# Reading a minibinder's interface with a MerR-type domain

The target surface covered here is a patch of short helices, loops and strands, where polar and charged side chains lie beside a few hydrophobic ones. It belongs to an HTH MerR-type domain-containing protein from Actinomycetes, and the binder is a 94-residue helical miniprotein.

Target sequence: MTTETLERDLTVSEVAEGAEVSISAVRFYEKHGLVSASRTSGNQRRFDRAAPCRIRVARVAQRIGMTVGEIRELLALLPEGEAPQPEHWVALYDAILDEGQRRVRILQRAMSDIMTGGKLCEVPVNDAEPTPRRVVPAR

Starting binder: SYKDEIIKGMFDITTSMNFTLIDRDEAEIIRLLMKELGLTEEQAKAAFAQLKKIVHQYFDAHDDEEEHDEEEFEAWMLERIDDFVEKVKAEAAQ

Predicted complex (target, then binder):
Amino acid sequence: MTTETLERDLTVSEVAEGAEVSISAVRFYEKHGLVSASRTSGNQRRFDRAAPCRIRVARVAQRIGMTVGEIRELLALLPEGEAPQPEHWVALYDAILDEGQRRVRILQRAMSDIMTGGKLCEVPVNDAEPTPRRVVPAR
Amino acid sequence: SYKDEIIKGMFDITTSMNFTLIDRDEAEIIRLLMKELGLTEEQAKAAFAQLKKIVHQYFDAHDDEEEHDEEEFEAWMLERIDDFVEKVKAEAAQ
């Protein structure tokens, strides 16, 4: 077997430090299936060295508004128990970027609808409402 | 005391899920380290990193617990906070 199997040596605090999140955040991500841990005989979590990166990806995805379930599906693209290759990380970064751009476009359209002052509700037609932007008036 | 404030703040930081409040609380502790120990910002950030490692020892040892008892954590830290402060002051004097 030439594929490297990742050992599970990292404690919860080592993952938290590497991912720059709280210990509670690491435990939350493990509880919700975004990272995996084995348990010692003392019932303490042990993570592989890919766990901090998985959490960094999850944190970015959360910041753009993805739900925990959406992030879990995204992270399922990574191999289980083996070191992810660069192309796996690139695929995740591209997917997150595409989703973020999609959400930006949605927000921009919502803001445009508000700024044009159109029919946001069932009030009477805005026949007295000025155009938000006007051309330079004639001299 | 400022030591009690630091210990309580570290518990809140370590157990919080709110990234914005974590950043604010970290800045507050760094400010306390600067004020109470006479440290530069760079020194206080380095001291905070050392403090975090000490705190993490507790939580790693208690990772089997579903919830953590704040009073137990505070008692554990009170046994260690003075040595931490002395080490930080000695390093700052170099």

All structures and binding outcomes here are computational estimates, not measurements. Each mutant is made from, and compared with, the best design so far, called the parent. Residues belong to the binder unless marked as the target's.

## 1. I13L+E65D

I13, in helix 1, grazes target S22, while loop residue E65 hydrogen-bonds through its backbone to target R27. What follows from rearranging one side chain and shortening the other?

Predicted binding is weaker. D65 forms salt bridges with target R39 and R45, but A61 and D64 lose their contacts with target Q44 and N43. The new ion pairs may come at the cost of the loop's fit.

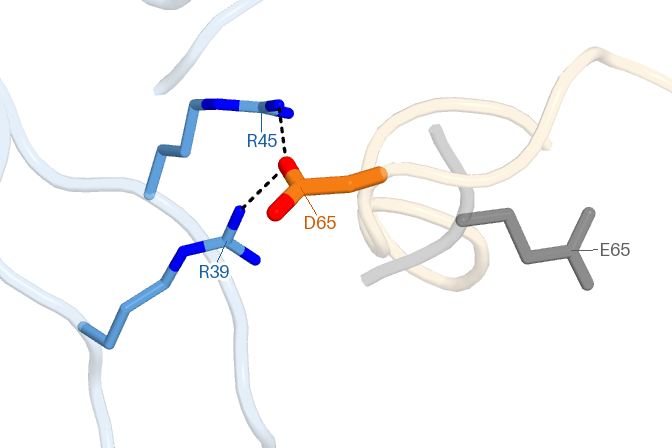
E65D near target R39 and R45, with the old binder laid onto the new pose, the old side chain gray, the new one orange and target residues blue. Throughout, dashed lines are the polar contacts of just the one model drawn; the text follows the consensus of the predictions, so the two can differ.

## 2. I13S+D60F

I13 is peripheral, whereas D60, in helix 3, hydrogen-bonds to target T11, S13 and Q44. How do serine and phenylalanine fare in their places?

The predicted loss is large, and the binder cannot be placed reliably. Phenylalanine cannot accept hydrogen bonds from the target's hydroxyls, a likely cause, though I13S may contribute.

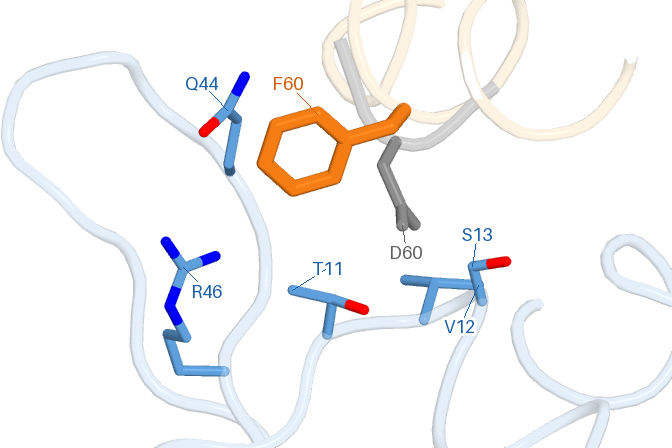
D60F with target T11, S13 and Q44.

## 3. H56D

H56, in helix 3, rests against target S13 and I23. Does aspartate suit this spot?

The mutation is predicted to be deleterious, and no dependable binding mode emerges. A short, charged side chain is probably a poor cover for the hydrophobic target I23.

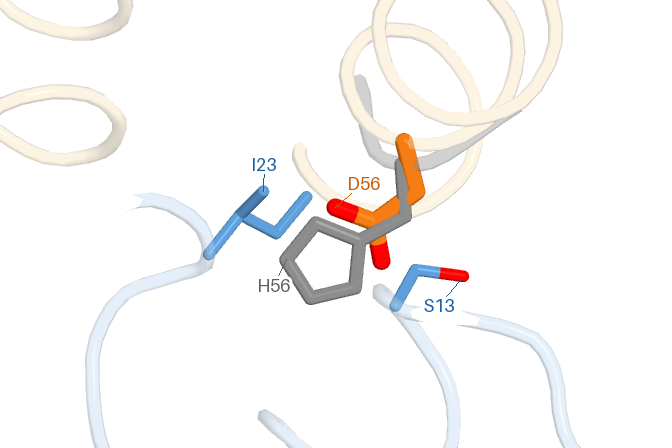
H56D with target S13 and I23.

## 4. I13L

I13 only brushes target S22. What does leucine do on its own?

It is predicted to be neutral, so the parent stays. L13 remains marginal, while F19 shifts from target V21 and R59 to target Y29, and K52 pairs with target E17. This result points to E65D as the likelier source of the loss in mutant 1.

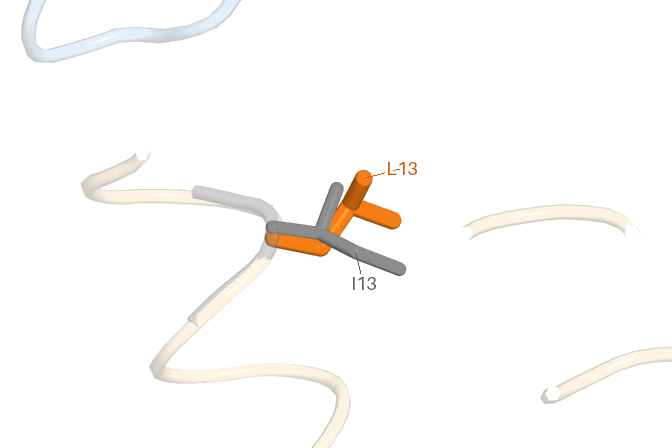
I13L, with no target residue close enough to draw.

## 5. E65T

E65 bonds to target R27 through its backbone. What happens with threonine here?

The mutant ranks far worse and has no trustworthy pose. The backbone contact alone does not explain this. Since aspartate also seems unfavorable despite keeping the charge, glutamate's length or backbone preferences may help shape the loop.

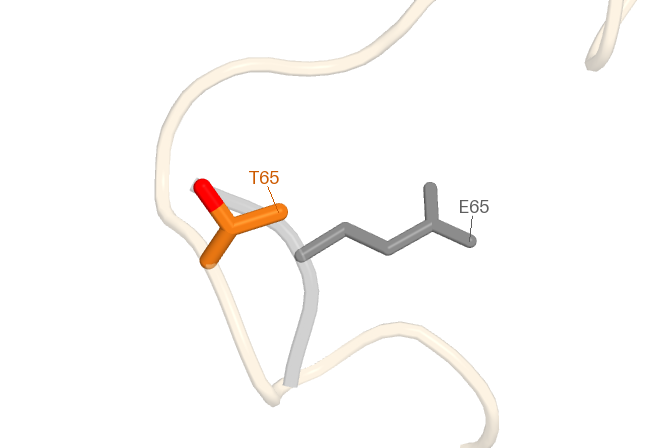
E65T, with no target residue near enough to show.

## 6. D60E+E66M

D60 bonds to the hydroxyls of target T11 and S13, and the backbone of loop residue E66 meets target R27. Can a longer acid and a methionine substitute?

The pair is computed to be strongly unfavorable, leaving the binder's position uncertain. An extra methylene may push the carboxylate past its partners, but the charge lost at 66 could also matter.

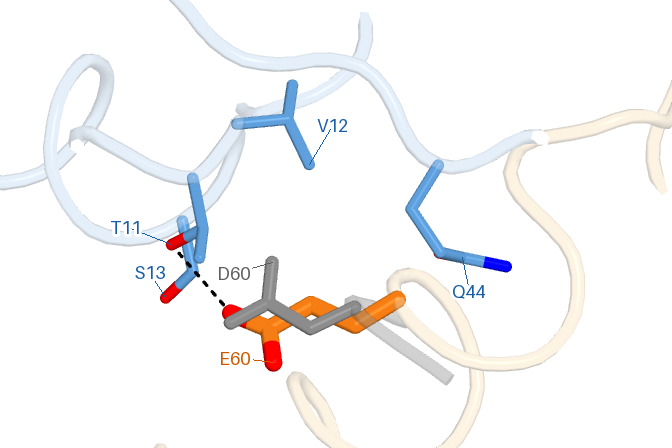
D60E with target T11, S13 and Q44.

## 7. H62E+D63W

H62, ending helix 3, skims target R27. Loop residue D63 nestles against target V12, Q44 and R45 and forms salt bridges with target R27 and R45. What do glutamate and tryptophan bring?

They bring a large predicted loss, with no credible complex. Tryptophan probably crowds a site suited to a small anion, and an acid at 62 does not appear to compensate.

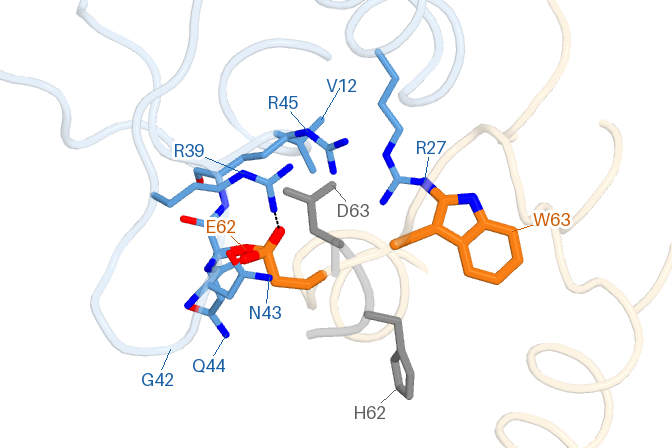
H62E+D63W with target V12, R27, Q44 and R45.

## 8. D63F+E65K

D63 pairs with target R27 and R45, and E65's backbone also reaches target R27. How does the loop respond to a ring and a positive charge?

Predicted binding is much weaker, and the pose is unresolved. Removing two acids and adding lysine beside the target's arginines probably spoils the charge match, though neither mutation is isolated.

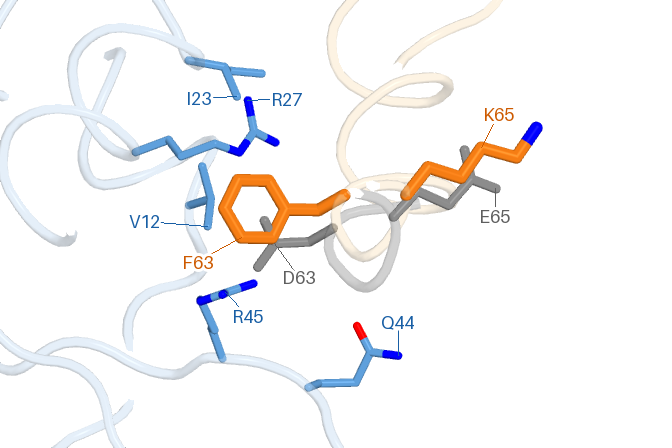
D63F+E65K with target V12, R27 and R45.

## 9. H68Y+E72A

Loop residue H68 hydrogen-bonds to target R27, while E72, in helix 4, has no lasting target contact. What comes of tyrosine and alanine?

The mutant ranks better and becomes the parent. Y68 lies against target R27 and hydrogen-bonds to target S24, although D63 loses its salt bridge to that arginine. Aromatic rings pair well with arginine, making Y68 a plausible cause, but A72, still away from the target, could act indirectly.

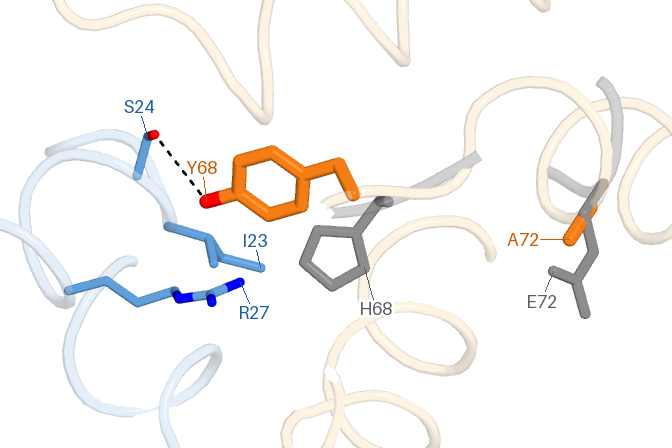
H68Y+E72A with target I23, S24 and R27.

## 10. H56Y

H56 sits against target S13 and I23. How does a larger ring compare?

The mutation is predicted to be beneficial and is carried forward. Y56 keeps the same partners, so the gain may come from covering them more fully. This fits the loss seen with the small, charged aspartate.

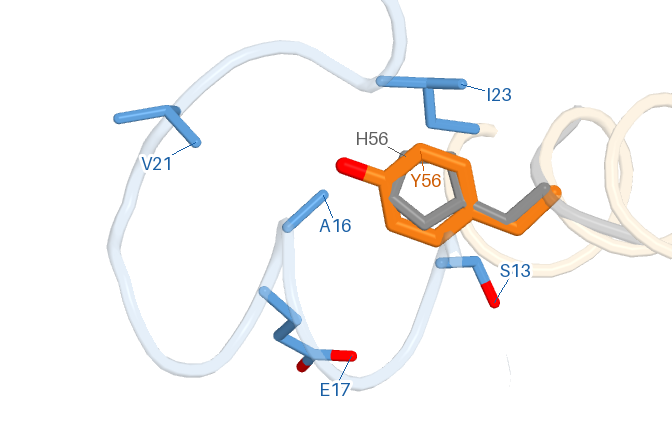
H56Y with target S13, E17 and I23.

## 11. I13H+T15L

In helix 1, I13 lightly meets target S22, and T15's backbone bonds to target S24. What is the effect of histidine and leucine?

The mutant is computed to be strongly unfavorable. Both positions keep those contacts, yet T14 and Y68 lose their hydrogen bonds to target S24, and K52 gains a salt bridge to target E17. One or both mutations may disturb how the end of helix 1 seats.

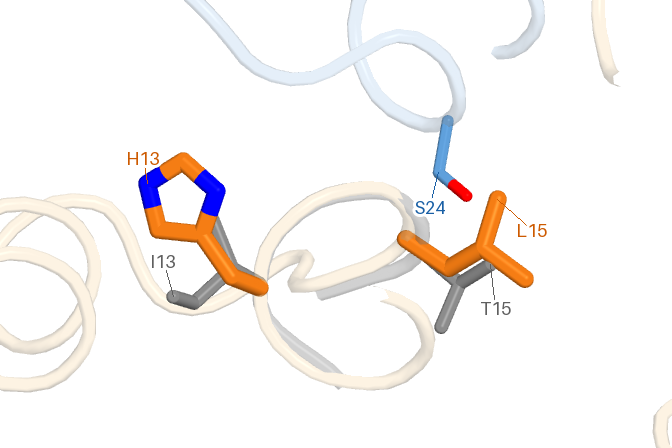
I13H+T15L with target S24.

## 12. F19Q+A61P

F19, in helix 2, leans on target V21 and R59, and A61, in helix 3, makes a backbone bond to target Q44. How do glutamine and proline perform?

The result is a predicted loss. Q19 only grazes target E20 and R59. P61 keeps its bond, but D60 loses its own to target Q44. Proline may distort this helical turn, though the two mutations cannot be separated.

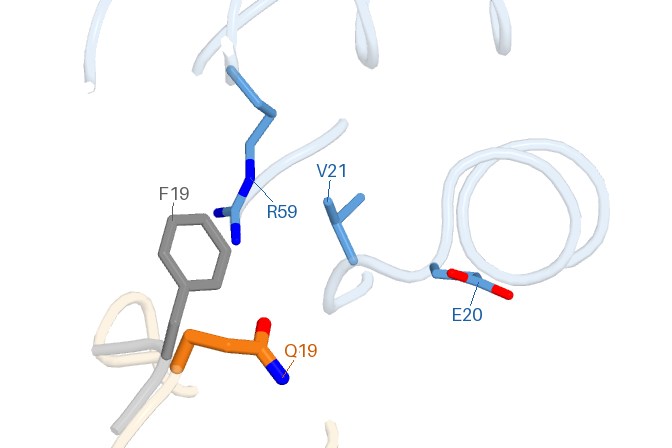
F19Q with target E20, V21 and R59.

## 13. Y56R+Y68W

Y56 covers target S13 and I23, while Y68 engages target S24 and R27. What if they become arginine and tryptophan?

This mutant ranks worse. R56 keeps target S13 but leaves target I23. W68 touches target I23 and R27 but lacks the bond to target S24. Poorer packing at 56, the missing hydroxyl at 68, or both could be responsible.

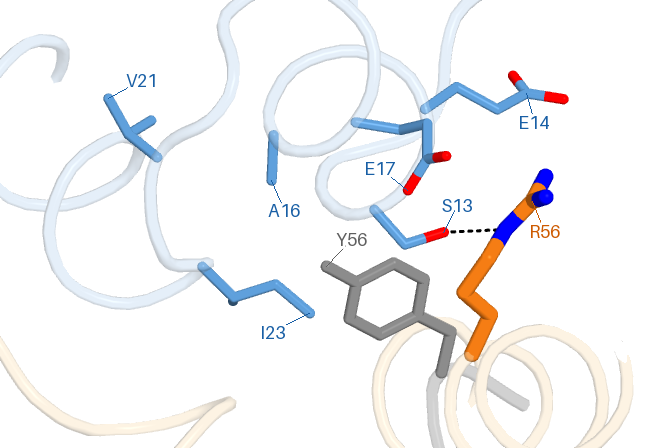
Y56R with target S13, E17 and I23.

## 14. M17S+D60W

Loop residue M17 spans target S24, A25 and F28, and D60 bonds to target T11 and S13. What follows from shrinking one and enlarging the other?

Predicted binding is far weaker, with no reliable placement. Serine offers little to a hydrophobic patch, and tryptophan cannot reproduce a carboxylate's hydrogen bonds. Either could account for the loss.

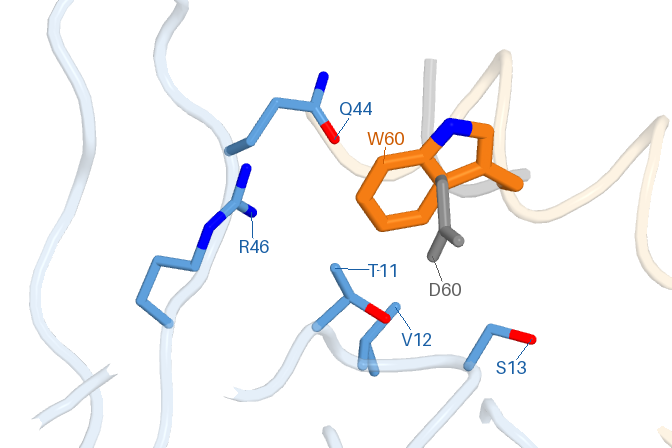
D60W with target T11, S13 and Q44.

## 15. D60G+E66N

D60's side chain engages target T11 and S13, and E66's backbone engages target R27. How do glycine and asparagine compare?

They are predicted to be highly deleterious, and the binding mode is again uncertain. Glycine cannot crowd the site, so lost hydrogen bonding may be the common thread at 60, although every mutation there has had a companion.

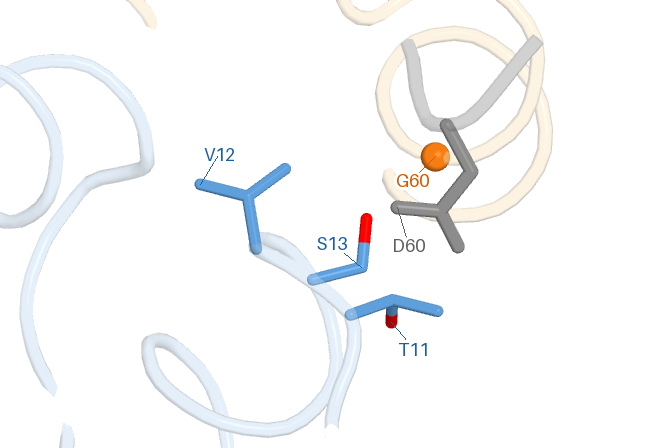
D60G with target T11, V12 and S13.

## 16. T14N+F19P

T14, in helix 1, touches target I23 and makes backbone-to-backbone bonds with target I23 and S24. F19 contacts target V21 and R59. What do asparagine and proline change?

The pair is computed to be favorable and becomes the parent. N14 preserves the contacts, P19 has no persistent partner, and Y56 now also reaches target E17. The contacts do not clearly explain the gain; asparagine near one helix's end and proline near the next one's start may stabilize the turn between them.

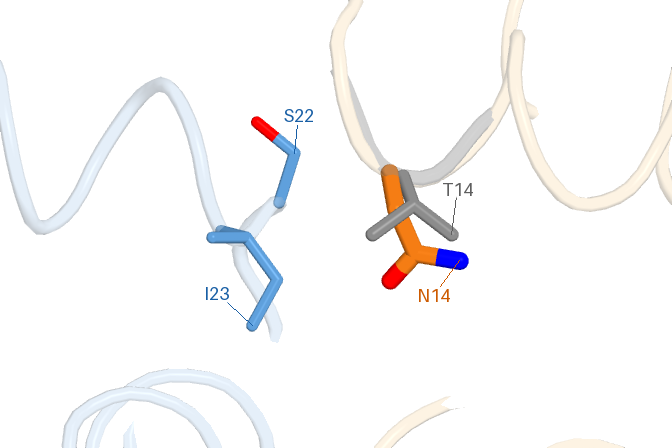
T14N with target S22 and I23.

## 17. T15S+Y68D

In this parent, T15 just brushes target S24, and Y68 lies against target S24 and R27. How do serine and aspartate fare?

The mutant ranks worse, so the parent stands. D68 and D63 both gain salt bridges to target R27, but E65 loses its bond there, N14 loses its bond to target I23, and M17 leaves target S24. The ring may support this region better than an ion pair does, though T15S could share the blame.

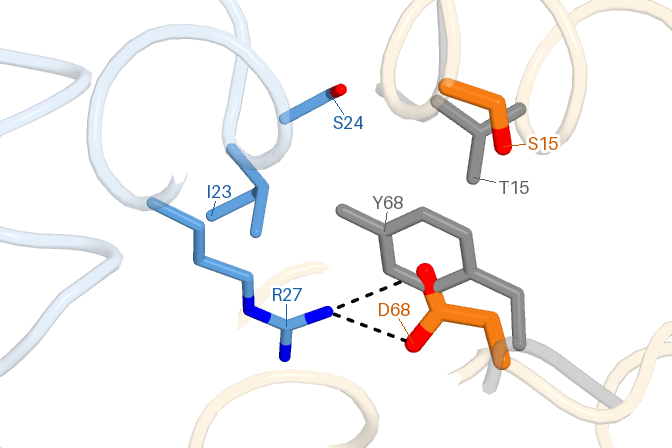
T15S+Y68D with target I23, S24 and R27.

## What this target asks of a binder

The best design is mutant 16, carrying T14N+F19P+H56Y+H68Y+E72A. It ranks far better than the start, and its interface is predicted with confidence.

Its sequence: SYKDEIIKGMFDINTSMNPTLIDRDEAEIIRLLMKELGLTEEQAKAAFAQLKKIVYQYFDAHDDEEEYDEEAFEAWMLERIDDFVEKVKAEAAQ

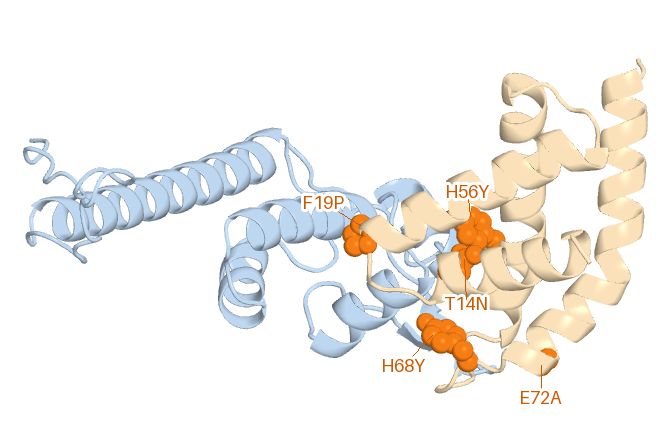
The whole final complex, with the target pale blue, the binder pale orange and side chains that differ from the start as orange spheres.

The predictions favor two short acids: D60 against target T11 and S13, and D63 against target R45. They also favor keeping E65 and E66, whose backbones meet target R27. Of these four positions, only 65 is mutated alone.

Around target I23, the models favor aromatic packing from Y56 and the unmutated F59, with tyrosine at 56 the best-isolated gain. Y68 suits target S24 and R27, and M17 covers target A25 and F28. N14 and S16 supply backbone bonds to target residues 22–24, while the ring at 19 appears dispensable.

The predictions argue against bulky rings at 60 or 63, a charge at 56, proline at 61, and new salt bridges bought at the expense of existing packing and backbone bonds.